Student: The target is a DinB-like domain-containing protein from Actinomycetota.

Target sequence: MSQTPAELLAAYKSNGKEFAEVAASIPAADLNKAMPGGEWPPAFVIHHMVDAELHFATRYLHILTSDKPTIINFAEEAYPDRTHYSQRSAAESIALYKSIHAVIENILENASESDWERKGVHFELGEIPMKQFFAKAVGHNAEHAQQLRDLMA

Starting binder sequence: MSELRKVLNKERERVFTRFALLSFKLRTRAKDFGGDILEKFLSLKKKFYSIYERSKKNSSNIEEYSKDVIELAEIYDEAKELLKDFPSFD

Backbone model:
């Protein structure tokens, strides 16, 4: 059974708070530490999450302001080497992540029932309602919070 | 030869970092894939990290190092092909 917008918003707030708290708890010495088993350093997960949330935010903004906008693909695999994750500040990424979340939460809390059914055009999946794009983002936040917890265990 | 070594170092790191993301995504979605797909991927992953470790030992021999880095890139491309029919969820 699919979640309602209210259920998704509650999960988004909870998942976002959880990710930010875990990220902020990581000692500076561990942020860029090489991890066993071929895992990303914690800082890379943090930078990936703020980049993803920037992309997700533009999806909601475009869907709310245009009729069936084309959704720009998040080519996530290229970001670590092309945007130099090893040189980026985890503190700056965490701060931006939290600000993006606050803005998204406010916008979507005020969205009407019909707004949630507005569609964007995904390059693979075709016409997708905003609710479905948001559900993916909610899950994505939870996955990477768990990834950070696992790296710290 | 210094310039070729720099290019090889960058390529090895690029592929390692990108393979790590792919491995994470597959691991978190393991129940969504058939056992055959997961088994094939785990075989590629074992091969990838074995060659990655060998490349560290071979880094002083530019010919062998070059072969290792090329093989790593080929394994990454094979892993992407294995998953091509699964929709992106990002």
């Amino acid at each position: 059974m699919s979640q309602t917008p209210a259920e998704l918003l509650a999960a988004y707030k909870s998942n976002g708070k959880e990710f930010a708290e875990v990220a902020a708890s990581i000692p500076a010495a561990d942020l860029n530490k090489a991890m066993p088993g071929g895992e990303w350093p914690p800082a890379f997960v943090i930078h990936h999450m703020v980049d993803a949330e920037l992309h997700f935010a533009t999806r909601y903004l475009h869907i709310l302001t245009s009729d069936k906008p084309t959704i720009i693909n998040f080519a996530e695999e290229a970001y670590p080497d092309r945007t130099h994750y090893s040189q980026r500040s985890a503190a700056e990424s965490i701060a931006l992540y939290k600000s993006i979340h606050a803005v998204i939460e406010n916008i979507l809390e005020n969205a009407s029932e019909s707004d949630w059914e507005r569609k964007g055009v995904h390059f693979e999946l075709g016409e997708i309602p905003m609710k479905q794009f948001f559900a993916k983002a909610v899950g994505h936040n939870a996955e990477h919070a768990q990834q950070l917890r696992d790296l710290m265990a | 030869m210094s310039e070729l070594r720099k290019v090889l170092n960058k390529e090895r790191e690029r592929v390692f970092t990108r393979f790590a993301l792919l491995s994470f995504k597959l691991r978190t979605r393991a129940k969504d894939f058939g056992g055959d797909i997961l088994e094939k991927f785990l075989s590629l992953k074992k091969k990838f990290y074995s060659i990655y470790e060998r490349s560290k030992k071979n880094s002083s021999n530019i010919e062998e190092y070059s072969k290792d880095v090329i093989e790593l890139a080929e394994i990454y491309d094979e892993a992407k092909e294995l998953l091509k029919d699964f929709p992106s969820f990002d």

Tutor: All structures and effects on binding here are computed estimates, untested by experiment.

Student: L21, in the binder's first helix, packs against target W40, E76 and E77. After L21K, how well does this binder bind?

Tutor: Probably far less well, and no reliable binding pose emerges. Lysine might seem suited to the glutamates, but the contact likely depends on leucine's branched, nonpolar shape.

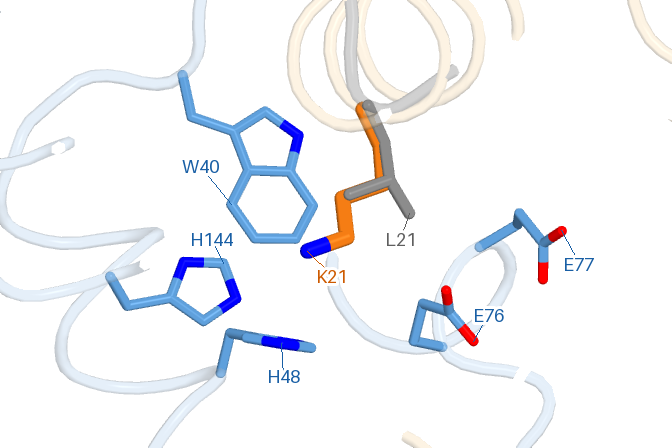
L21K near target W40, E76 and E77, with the old side chain gray, the new one orange and target residues blue. In every panel, a dashed line is a polar contact in that particular model; the text follows the consensus of the predictions, so the two can differ.

Student: In the same helix, R14 touches target D81, F16 touches G38, and F24 lies against H144 and Q147. How does R14K+F16Q+F24L affect recognition?

Tutor: Predicted recognition suffers greatly, leaving no dependable pose. Losing the aromatic rings may cost packing, but no single substitution can be blamed.

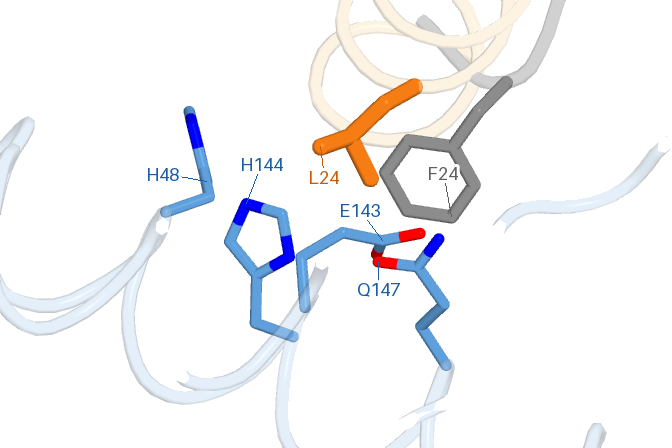
F24L near target E143, H144 and Q147.

Student: The binder's terminal D90 makes a backbone hydrogen bond to target R59 and sits near E76. How does D90N alter the interaction?

Tutor: The modelled interaction is enhanced, and this design becomes the parent sequence. N90 keeps the R59 bond, hydrogen-bonds to E76, and adds backbone bonds to H122 and F74, also packing against F74. Removing a negative charge beside E76 likely lets the tail settle.

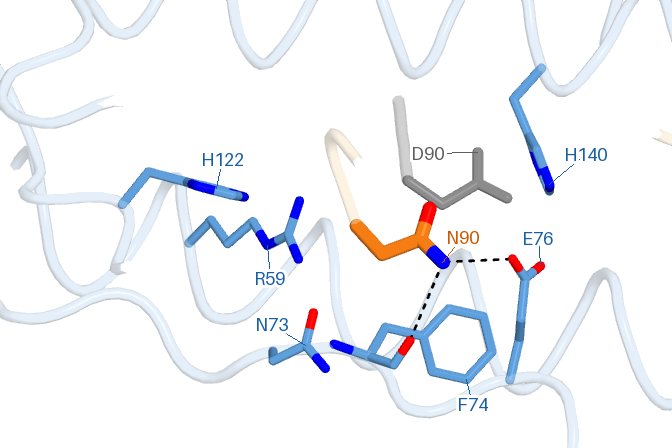
D90N near target R59, F74, E76 and H122.

Student: Binder R18 touches target E77 and A78 and forms a salt bridge with D81. L21 rests on W40, E76 and E77, and the tail's F89 on H122, L125, F133 and nearby residues. How well does R18G+L21T+F89M bind?

Tutor: Probably much less well, with no trustworthy pose. Glycine removes a salt bridge and can loosen a helix, threonine shrinks position 21, and methionine replaces a ring. Any of these could contribute.

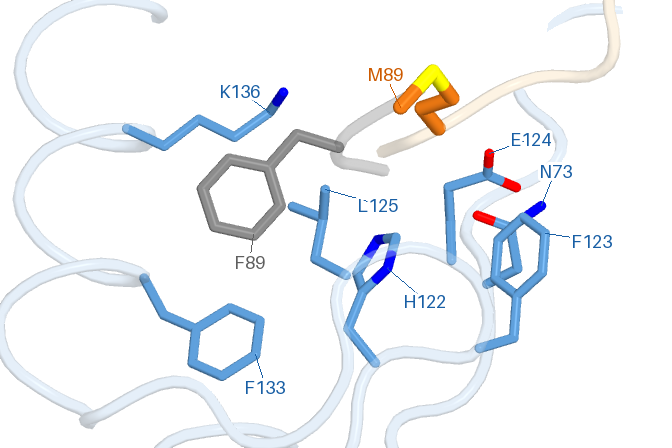
F89M near target H122, L125, F133 and K136.

Student: Binder N90 contacts target R59, F74, E76 and H122. What does N90F do to recognition?

Tutor: Predicted recognition looks essentially the same, so N90 stays. Phenylalanine keeps the backbone bonds to R59 and F74, trading the other hydrogen bonds for packing that takes in F56, E76, K136 and H140. That both neutral residues serve suggests the earlier gain came from removing aspartate's charge.

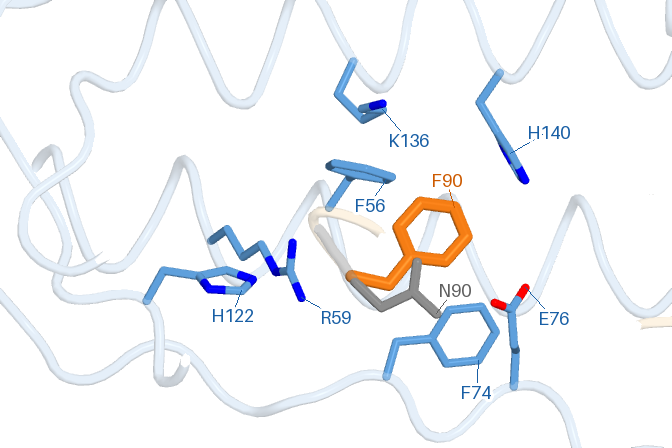
N90F near target F56, R59, F74, K136 and H140.

Student: How does L21P, replacing the leucine against target W40, E76 and E77, alter the interaction?

Tutor: The computed interaction is greatly diminished, with no convincing pose. Proline probably sacrifices leucine's packing and, lacking a backbone amide hydrogen, also disrupts the helix.

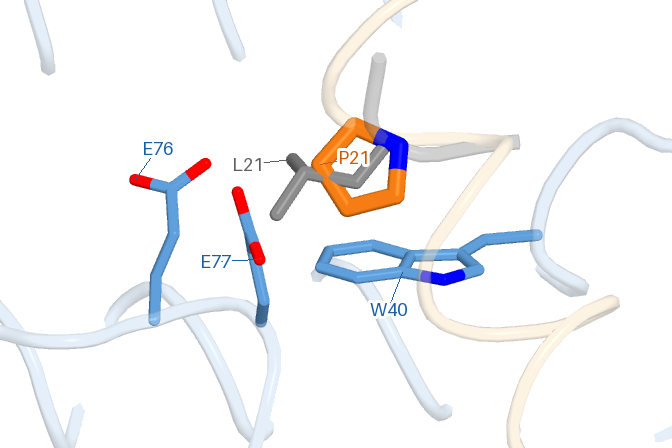
L21P near target W40, E76 and E77.

Student: And after L21E, at that same contact, how well does it bind?

Tutor: Probably far less well, again without a reliable pose. Glutamate suits a helix but would bring negative charge beside target E76 and E77. Since lysine also fares badly, the common cause is likely the lost hydrophobic fit.

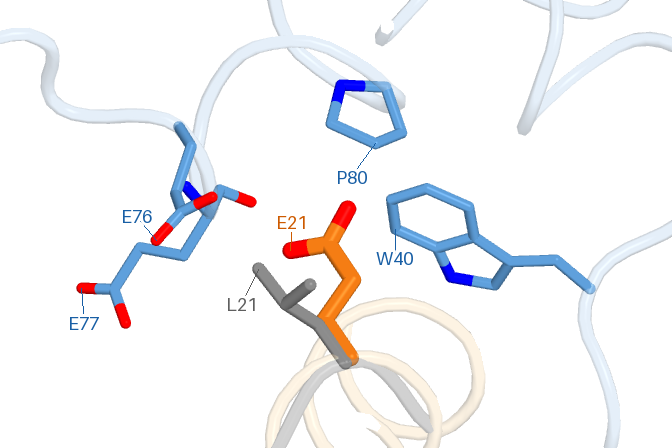
L21E laid onto the earlier design's pose, near target W40, E76 and E77.

Student: S23, in the binder's first helix, has no consistent target contact. How does S23I affect recognition?

Tutor: Predicted recognition improves, giving a new parent sequence. I23 packs against the target loop at G38 and E39, probably supplying nonpolar surface that serine lacks. Binder A20 and F24 now touch E39, and R27 gains a salt bridge to D150. Meanwhile, binder F16 and Y49 lose their packing on G38, and T17 its packing on W40.

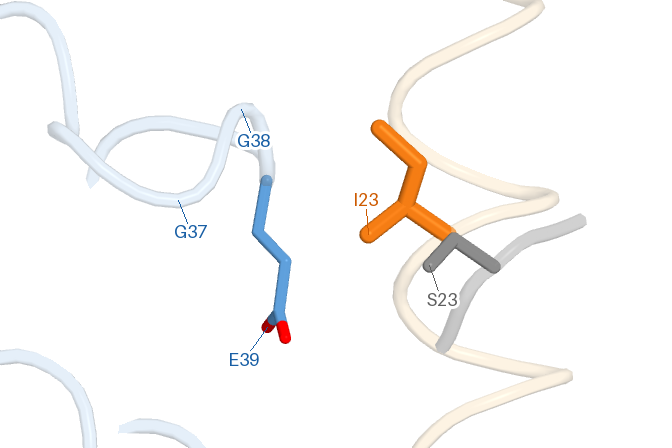
S23I near target G37, G38 and E39.

Student: Binder K10 has no stable contact. T17 makes a backbone hydrogen bond to target W40 and touches F44 and P80, while Y49, in the second helix, grazes G38. How does K10H+T17S+Y49F alter the interaction?

Tutor: It is predicted to be enhanced, and all three join the parent sequence. H10 brushes D81, S17 keeps the W40 bond but loses the packing, and F49 rests on G38. Dropping tyrosine's hydroxyl may let the ring sit closer, though the credit cannot be divided.

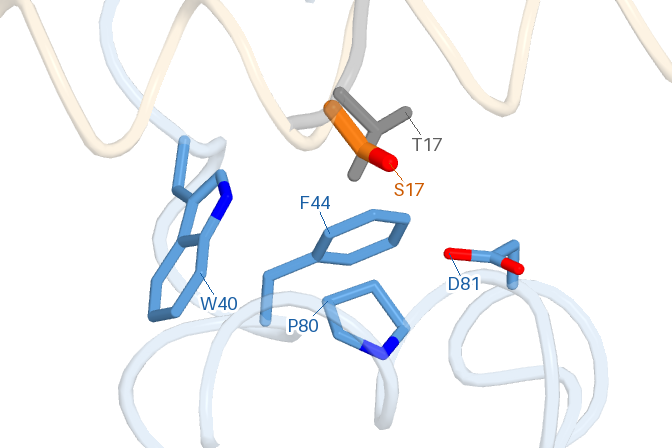
T17S near target W40, F44 and P80.

Student: T28, in the binder's first helix, only skims target E143. After T28V, how well does it bind?

Tutor: Probably about as well, so T28 stays. Valine is similar in shape and just as marginal a contact, suggesting that the hydroxyl matters little.

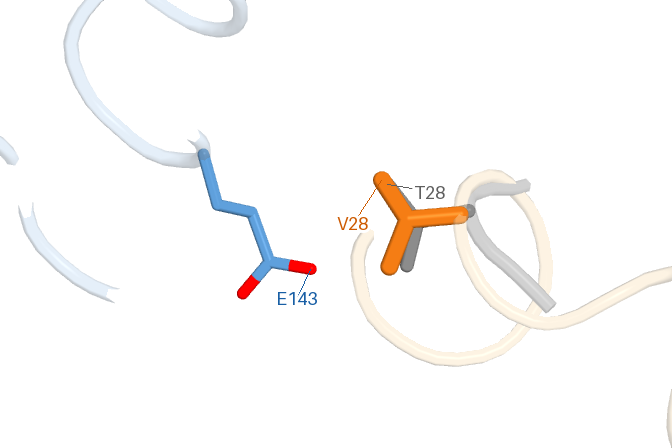
T28V near target E143.

Student: Binder R27 forms salt bridges with target E39 and D150. In the second helix, I37 makes no regular contact and K45 hydrogen-bonds to the backbone of target G37. How does R27K+I37V+K45Y affect recognition?

Tutor: Modelled recognition suffers. K27 bridges only to E39, V37 stays uninvolved, and Y45 keeps the G37 bond. Binder I23 and F24 lose their packing on E39, while F16 regains G38. Lysine may span the acids less well than arginine, but this design cannot isolate that.

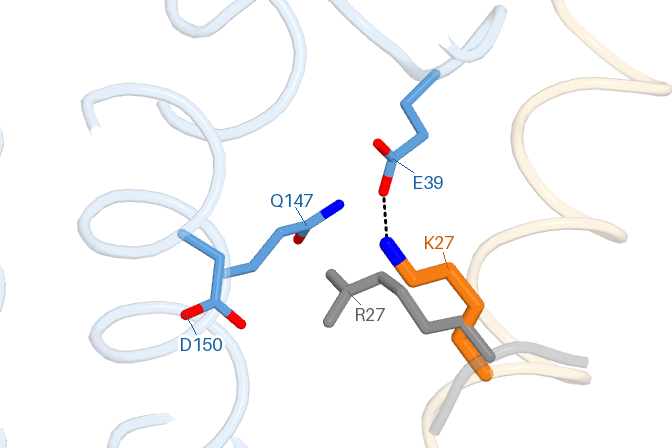
R27K near target E39, Q147 and D150.

Student: How does R18M alter the interaction, given arginine's packing on target E77 and A78 and its salt bridge to D81?

Tutor: It leaves the predicted interaction about the same, and R18 stays. M18 touches only E77, but binder H10 now hydrogen-bonds to D81, S17 gains a bond to W40, and R27 packs on D150. These may compensate, so the salt bridge looks dispensable here.

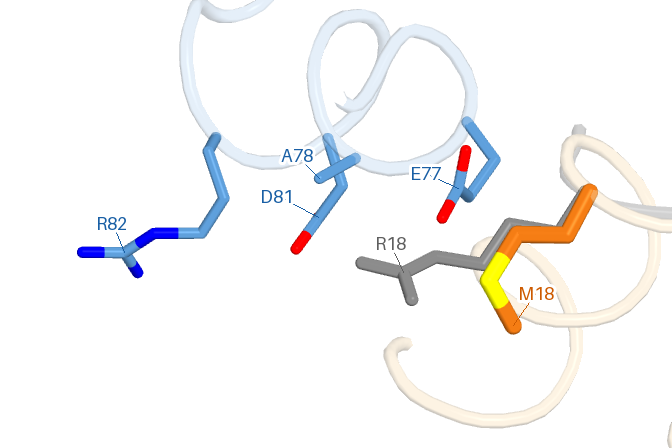
R18M near target E77, A78 and D81.

Student: Binder K45 bonds to the backbone of target G37. After K45Y alone, how well does it bind?

Tutor: Probably less well. The G37 bond survives, but binder F24 again loses E39 as F16 gains G38. The bulky ring may shift how the binder meets this loop. This substitution could thus account for the decline with R27K+I37V+K45Y.

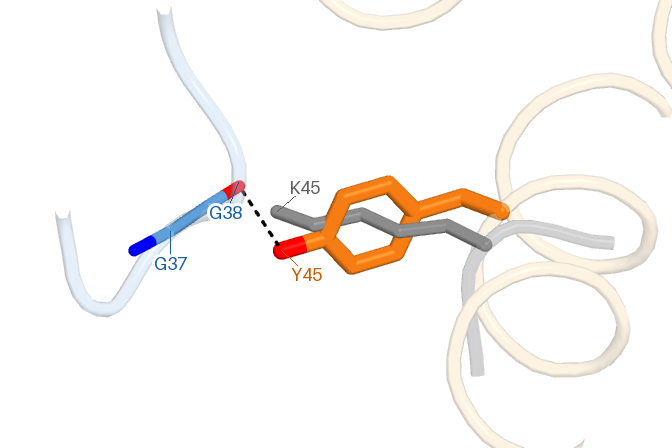
K45Y near target G37 and G38.

Student: Binder R27 pairs with target E39 and D150, while K40 in the second helix and F89 have no persistent contact in this parent sequence. How does R27K+K40R+F89P affect recognition?

Tutor: Predicted recognition suffers. K27 keeps E39 but loses D150, R40 stays uninvolved, and P89 makes a backbone bond to target K136. Binder N90 loses its bonds to R59 and the F74 backbone, and F24 leaves E39. Proline may redirect the tail, though the shortened reach at 27 could also matter.

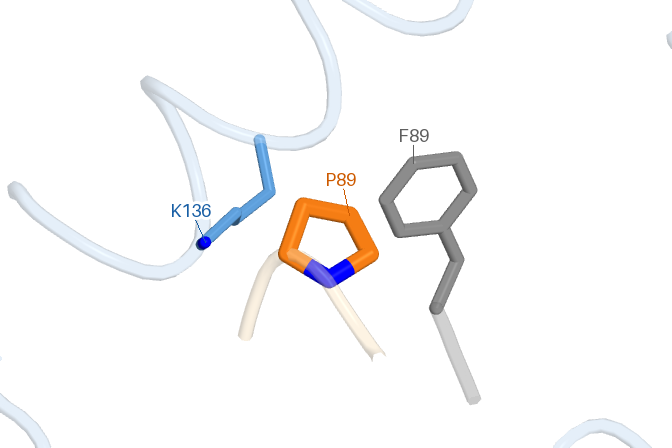
F89P near target K136, with the old binder laid onto the new pose.

Student: S55, in the binder's second helix, makes no lasting target contact. How does S55A alter the interaction?

Tutor: The computed interaction is essentially unaltered, so S55 stays. Alanine makes no contact either, as expected away from the interface.

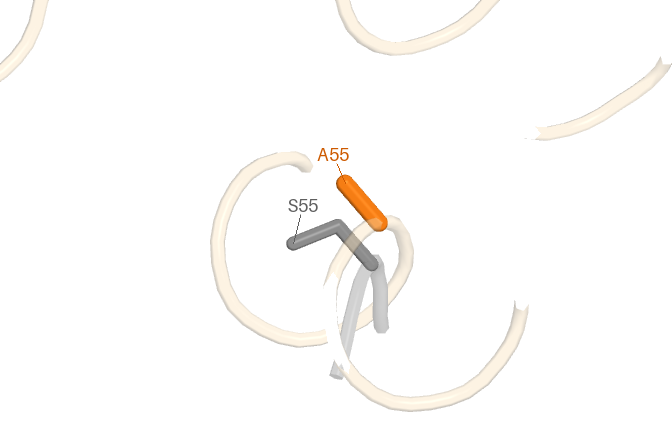
S55A, with no target residue close enough to draw.

Student: Which design comes out best overall?

Tutor: The one carrying K10H+T17S+S23I+Y49F+D90N, predicted to bind far better than the start, with a confidently modelled interface.

Final sequence: MSELRKVLNHERERVFSRFALLIFKLRTRAKDFGGDILEKFLSLKKKFFSIYERSKKNSSNIEEYSKDVIELAEIYDEAKELLKDFPSFN

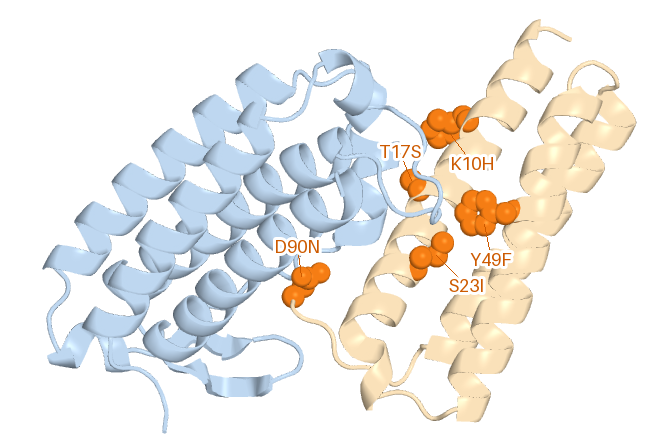
The final complex, with the target pale blue, the binder pale orange and side chains that differ from the start as orange spheres.

Student: What does this target want from a binder?

Tutor: The predictions favor a helix with nonpolar contacts flanked by positive charges. Leucine at binder position 21 meets target W40, E76 and E77, isoleucine at 23 covers G38 and E39, and phenylalanine at 24 lies against E39, E143, H144 and Q147. Binder S17 bonds to W40 through the backbone.

Around these, binder R18, K25, R27 and R29 pair with target D81, E76, E39/D150 and E143, respectively, although methionine also serves at 18. The values of F24 and R27 are less certain, since neither is changed alone. From the second helix, K45 and F49 meet the target's G37–G38 loop. At the tail, position 90 favors a neutral residue with backbone bonds to target R59 and F74.

The predictions argue against charge or proline at 21, tyrosine at 45 and aspartate at 90, and more tentatively against lysine at 27 and proline at 89.